# Shaping a minibinder for a Flavobacterium DUF3137 protein

Target, a DUF3137 domain-containing protein: MKNQINIWQEFAKEAGGTFKEGYSWRSDSTEIEYKNWKIIFDNFTVWSGKYSSKTTRVIAPVALSNNFKFEIYREGFIRKIEKIFGAQDVEIGYPEFDKAFTIKSNNEFKIKTLLRNKEIRNLIESQNEINLQISDQKGIWEEKLPENEYELAYFMDGEIRSLDTLKSLLHLFKLLLDQLHQINSNN

Starting binder, 66 residues in four helices: DHEEIVEELVDDLQNGNYRDFIEKFFEYKERYKDSDDEDDKELVRALAYLLFKLQRNPKKYKKYLQ

Predicted complex (target, then binder):
């Protein structure tokens, strides 16, 4: 008798990845190898007494020989928070996308090149909630990653229970990694 | 109002009041967890985003909430 479906176990099976059982504070996860990259789907959960906050994340370590960073999230309340962190807004020249999303980057040319790909834009637009970034740090309280090491990361508050949504995110990450590799090779 | 909540939590972070920040985060997230109001949902997403920006190792948050 089956009482509950483990989304990470089902997604690993569906996508041909590896299911990793969590322990203690670490969640279950699906790991997918794509070319020379590893894409990790899991949850990030913080506890306070009897309460918890669970989110979904997708993370792929990536090597870049430049200092290319960006962050993309839907227009709205997060923009008000970002005043603390500073960053240059970028408009990429696609009016509906520029209206729907806030784009931050330290390299306007490279982020515009990345987002010229219509399939990438469509996949980003299809997510109800998205924070997508490349960073050289696992958070403000963490040490910077070694030189040329970055993380491509997706963040969403809550859980994803749709395999179709997870496959869409996987497709997005594959496209992003391919484009980042191309952009990085061309300098 | 939602902007005041965000400003309060940002103040806590800038002043090093991390325990207060995390406790208030859970208070507001619990308050709005079942809301159908898009402004409430957007606030909760922004608060969760702040936690993700601070660090990605959940074990490290336990130090602040003993």

The target's site combines hydrophobic strand residues (Phe44, Val46, Phe155), a helical patch (Ile81, Ile84), loop tryptophans (Trp25, Trp141) and acidic side chains (Glu71, Asp157). All structures and outcomes here are computed rather than measured. Each round tests one binder mutation against the incumbent, the best design so far.

## Along the target's strands

Binder Pro58 rests on target Trp25 and Phe44. Is Pro58Tyr a better, worse or equivalent binder? Worse, by prediction. Tyrosine keeps only the Phe44 contact, and binder Arg56 loses its hydrogen bond to target Gln133. The compact proline probably fits better.

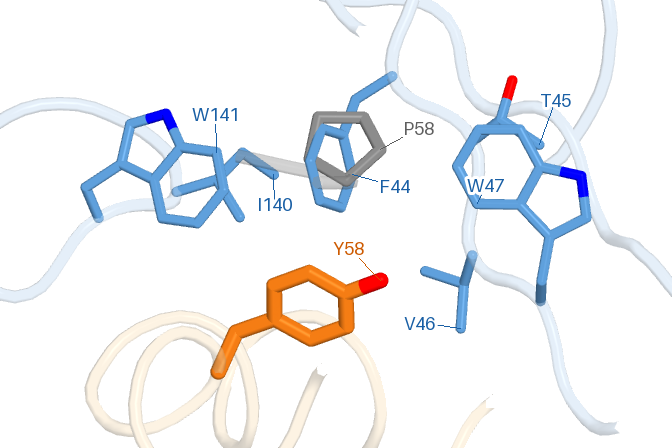
Pro58Tyr near target Phe44 and Trp141, with the old binder overlaid on the new pose: old side chain gray, new orange, target residues blue. Dashes in these pictures mark polar contacts in a single prediction; the text follows the consensus of the predictions, so the two can differ.

Binder Phe26 lies across target Val46, Trp47, Ser48 and Tyr51 through Ser53. Does Phe26Met bind more tightly than the incumbent? No, predicted binding is weaker. The variant cannot be placed reliably, so contacts offer no explanation.

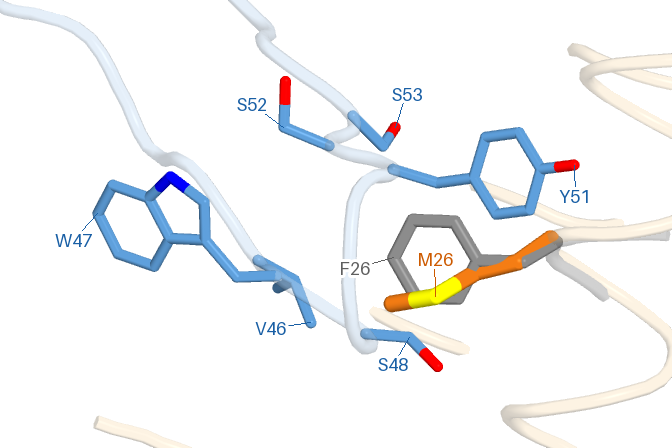
Phe26Met, overlaid on the earlier pose, beside target Val46 and Tyr51.

Binder Lys29 forms a salt bridge with target Asp157. What does Lys29Glu do to the bound state? The modelled complex is destabilised. Glutamate puts a negative charge beside that aspartate, likely turning attraction into repulsion.

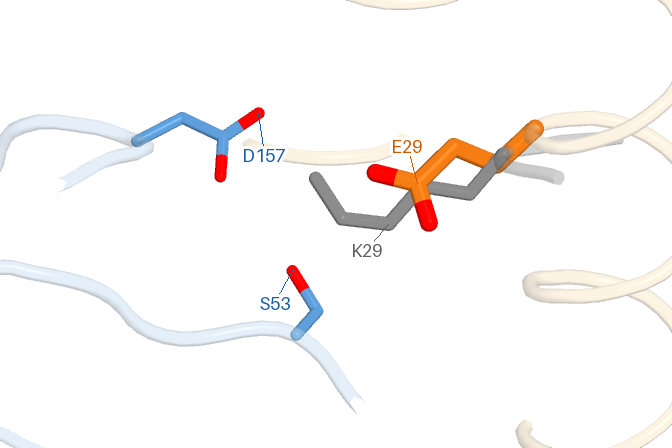
Lys29Glu beside target Ser53 and Asp157.

Binder Arg56 touches target Lys138, hydrogen-bonds to Gln133 and pairs with Glu151. How does Arg56Gln change affinity? It is predicted to raise it, and the mutation is carried forward. Glutamine gives up both polar links here and lies against target Lys138, Gly139 and Phe155. A shorter, neutral side chain may sit more comfortably beside the lysine.

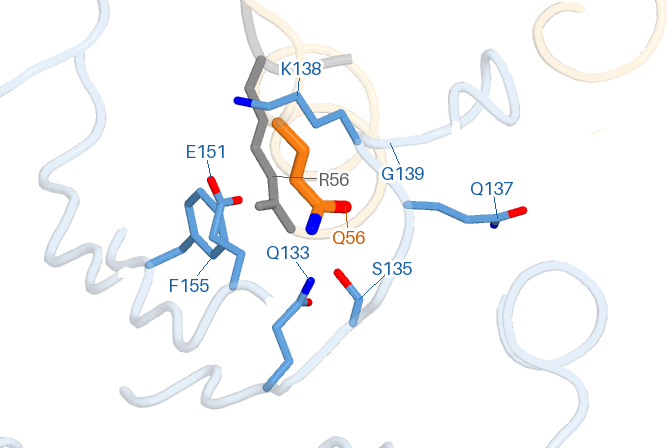
Arg56Gln among target Gln133, Lys138, Gly139 and Phe155.

Binder Lys62 leans on target Trp25. Is binding preserved, improved or reduced after Lys62His? Improved, in the prediction, so His62 joins the incumbent. Histidine reaches target Phe44 as well as Trp25. Its ring may suit these aromatic neighbours enough to offset a lost salt bridge between binder Glu3 and target Lys80.

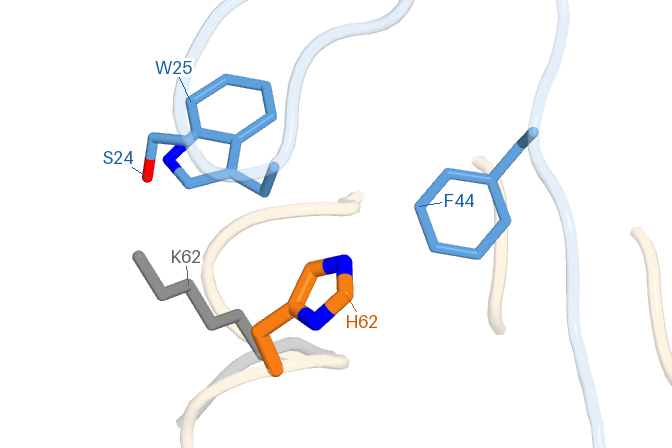
Lys62His beside target Trp25 and Phe44.

## Around the target's helical patch

Binder Val6 meets target Ile78 and Ile81. Does Val6Phe retain less affinity than the incumbent? Yes, far less, as computed. The ring contacts target Lys80, Ile81 and Ile84, while binder Tyr18 and Ile22 lose target Trp141 and Val46, respectively. Extra bulk here may disturb distant packing.

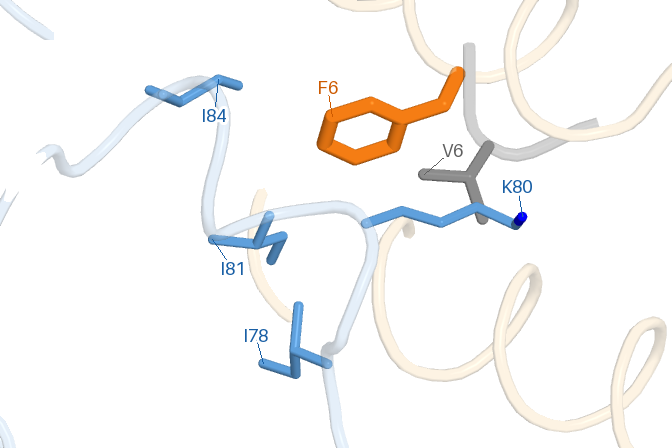
Val6Phe among target Ile78, Lys80, Ile81 and Ile84.

Binder Lys53 forms a salt bridge with target Glu71 and touches Phe85 and Ile140. Does Lys53Phe make a better, worse or equivalent binder? A worse one is predicted. Phenylalanine keeps target Phe85 and a backbone hydrogen bond to Ile140, so the missing charge pair is the likely cost.

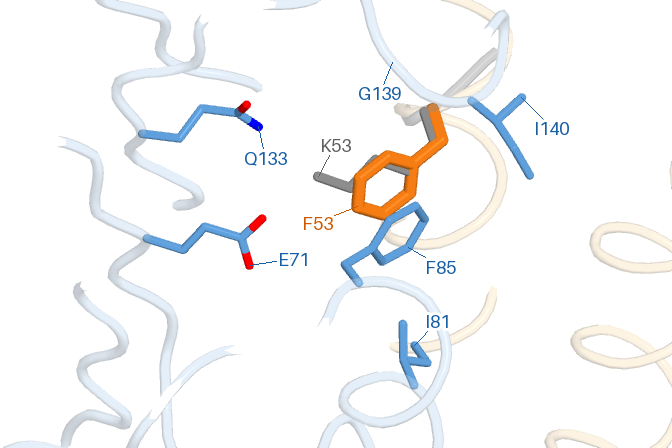
Lys53Phe near target Glu71, Phe85 and Ile140.

Binder Arg45 only grazes target Glu75 and Phe77. Does Arg45Leu tighten binding? No, modelled binding is much weaker. Leucine settles against target Phe77, but binder Tyr49 loses target Tyr73 and binder Phe52 loses target Asn131. Removing a positive charge near acidic residues may matter, though the contacts do not explain so large a drop.

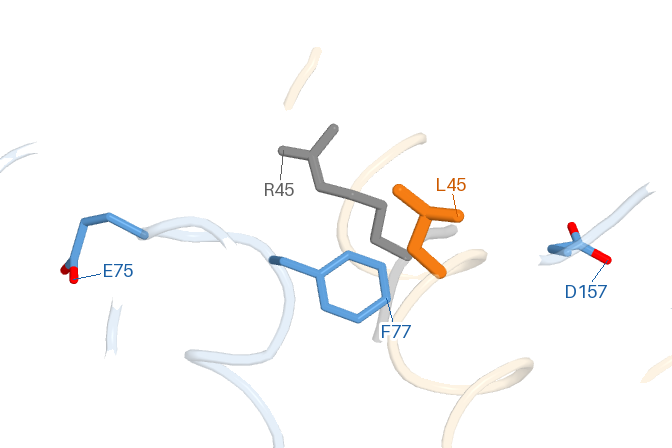
Arg45Leu near target Glu75, Phe77 and Asp157.

## The surface around target Val46

Binder Ile22 sits on target Val46. How does Ile22Trp affect the bound state? It is predicted to destabilise it. Tryptophan reaches no additional partner, and binder Lys53 loses its backbone hydrogen bond to target Ile140. The larger ring may nudge other contacts out of alignment.

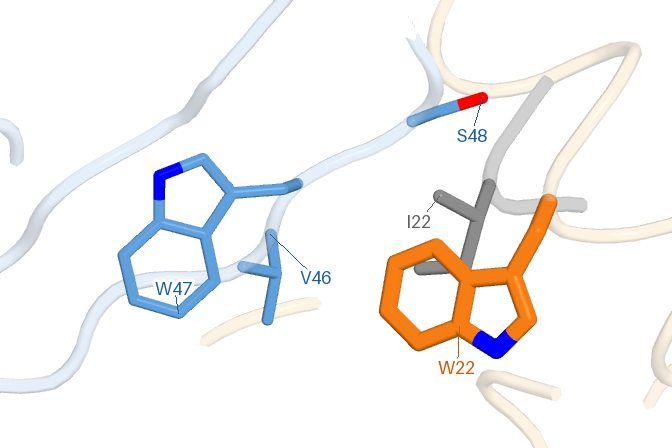
Ile22Trp beside target Val46, Trp47 and Ser48.

Binder Phe26 still covers the target patch around Val46 and Tyr51. What does Phe26Tyr do to affinity? It is expected to lower it sharply. No dependable pose emerges, so a poorly accommodated hydroxyl is only a guess.

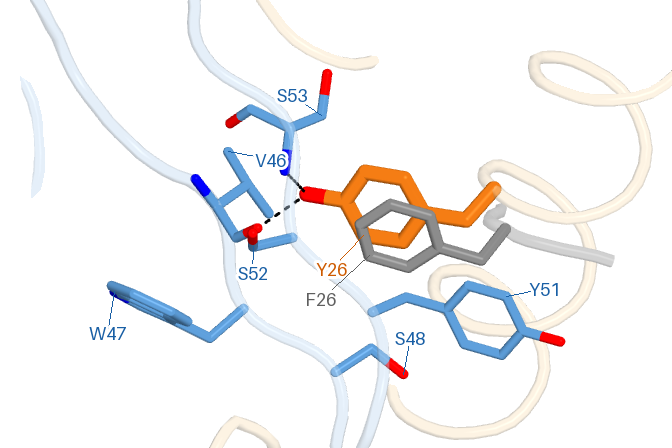
Phe26Tyr near target Val46, Tyr51 and Ser53.

Binder Tyr61 spans target Phe44, Val46 and Trp141. Does Tyr61Met preserve, improve or reduce binding? Predicted binding is reduced. Methionine keeps only Phe44, and binder Tyr18 also loses target Trp141. The broad ring probably links surfaces that a slender chain cannot.

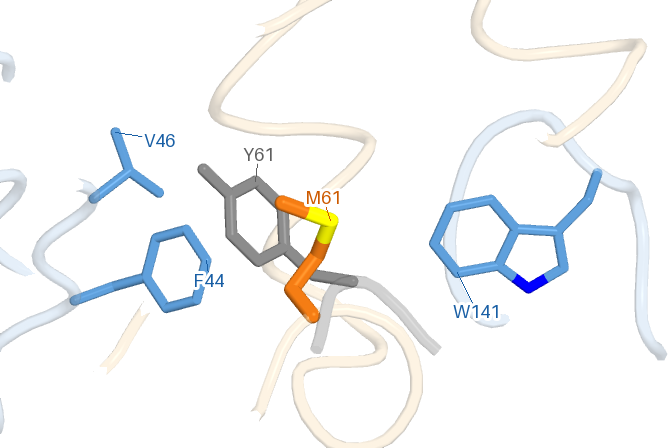
Tyr61Met among target Phe44, Val46 and Trp141.

Binder Phe26 touches target Val46 through Ser48 and Tyr51 through Ser53. Does Phe26Leu retain less affinity than the incumbent? No, it is predicted to hold more, and the mutation is kept. Leucine releases target Ser52 and Ser53, while binder Glu23, Phe25 and Lys29 gain packing against target Ser48, Val46 and Asp157, respectively. A compact, branched side chain may let the helix settle better than the aromatic rings or flexible methionine do.

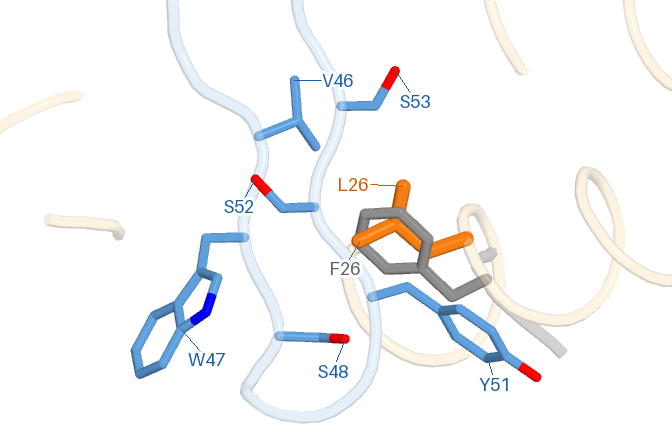
Phe26Leu beside target Val46, Trp47, Ser48 and Tyr51.

## From target Asp157 to the Trp141 loop

Binder Phe52 contacts target Thr55, Asn131 and Phe155 through Asp157. Is Phe52Ile better, worse or equivalent? It is a far worse binder in the model. Isoleucine reaches only Asn131 and Phe155 of that group, probably leaving a broad surface underfilled.

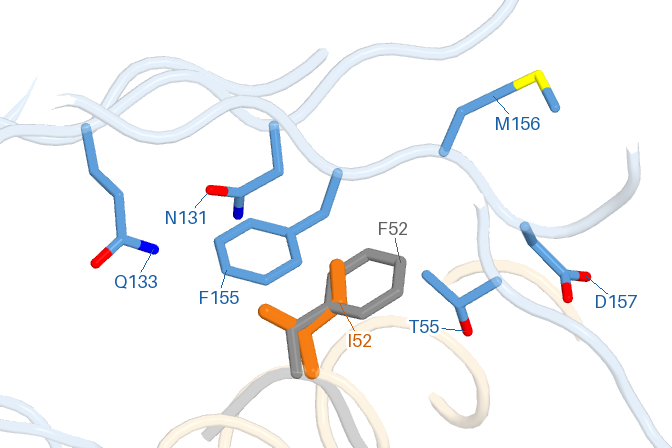
Phe52Ile among target Thr55, Asn131 and Phe155.

Binder Leu54 nestles against target Ile140 and Trp141, and its backbone hydrogen-bonds to the latter. Does Leu54Ala bind more tightly? No, computed binding is far weaker. Alanine makes no lasting contact and the binder shifts, suggesting that leucine anchors it to this loop.

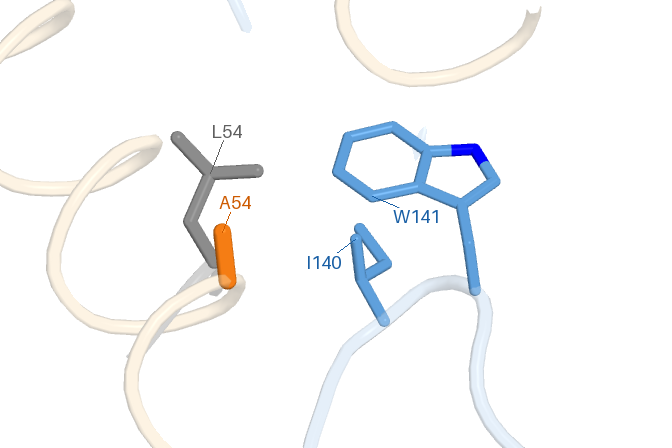
Leu54Ala beside target Ile140 and Trp141.

Binder Lys29 now hydrogen-bonds to target Ser53 as well as pairing with Asp157. What is the impact of Lys29Tyr on the bound state? Strong destabilisation is predicted. Tyrosine touches both residues and hydrogen-bonds to the aspartate, but cannot form a salt bridge. Together with the Lys29Glu round, this suggests that positive charge matters here.

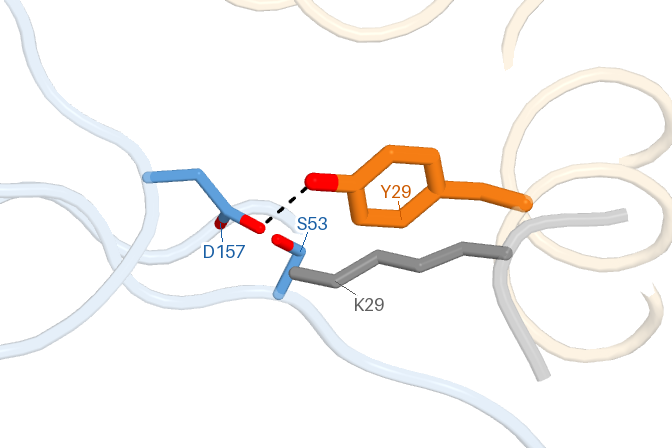
Lys29Tyr beside target Ser53 and Asp157.

Binder Gln55 touches target Phe44 and hydrogen-bonds to target Thr55. Is binding preserved, improved or reduced following Gln55Asp? Greatly reduced, by prediction. Aspartate instead lies beside target Glu142, and binder Tyr18 loses target Ile140 and Trp141. Charge repulsion probably compounds the lost hydrogen bond.

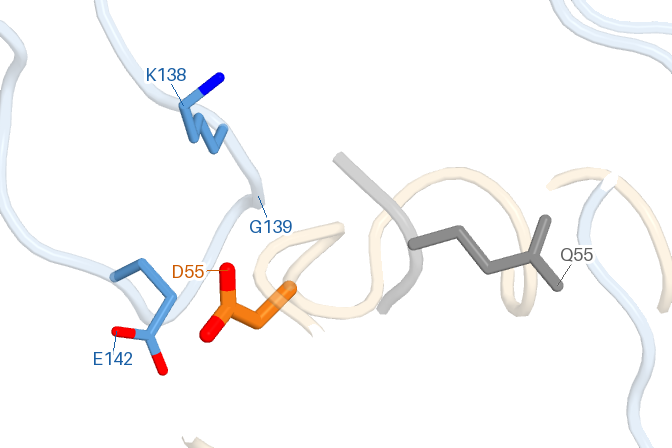
Gln55Asp near target Lys138, Gly139 and Glu142, with the old binder overlaid on the new pose.

Binder Phe25 rests against target Val46. How does Phe25Lys change affinity? It lowers the predicted affinity. Lysine gains a salt bridge to target Asp157 but leaves Val46, and binder Arg45 loses its bridge to target Glu129. The new charge pair apparently cannot repay these losses.

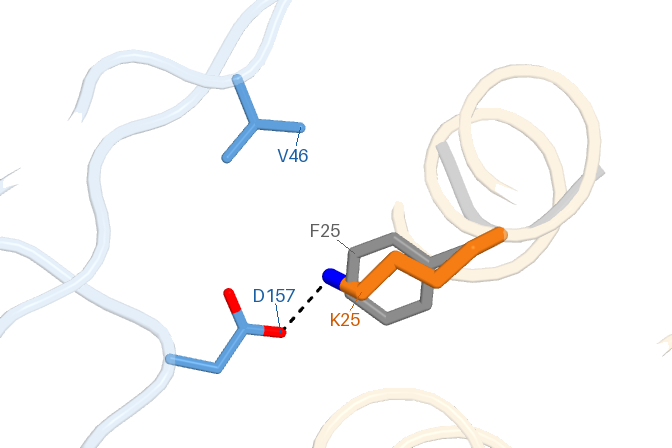
Phe25Lys near target Val46 and Asp157.

## The whole interface

The best design carries Phe26Leu, Arg56Gln and Lys62His. It has a confidently modelled interface and is predicted to bind far better than the starting binder.

Final sequence: DHEEIVEELVDDLQNGNYRDFIEKFLEYKERYKDSDDEDDKELVRALAYLLFKLQQNPKKYHKYLQ

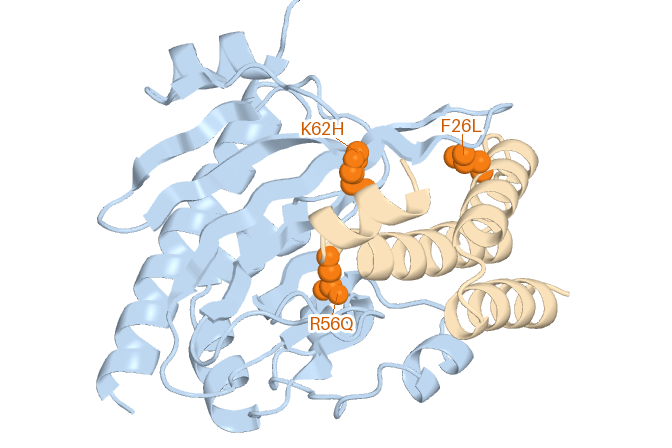
The final complex, with the target pale blue, the binder pale orange and the mutated side chains as orange spheres.

The predictions favor hydrophobic side chains sized to each patch. On the binder, that means aromatic Phe52 against target Phe155, Leu54 against target Ile140 and Trp141, and Ile22, Phe25 and Leu26 around target Val46. Binder Pro58, Tyr61 and His62 suit the target's Trp25 and Phe44 surface, while the binder's small Val6 suits target Ile81.

Among the binder's polar positions, they favor positive charges at 29, 45 and 53, facing target Asp157, Glu129 and Glu71, and neutral glutamines at 55 and 56. They disfavor large rings at 6, 22 and 58, smaller side chains at 52, 54 and 61, methionine or tyrosine at 26, lysine at 25, and acidic residues at 29 or 55, close to the target's own negative charges.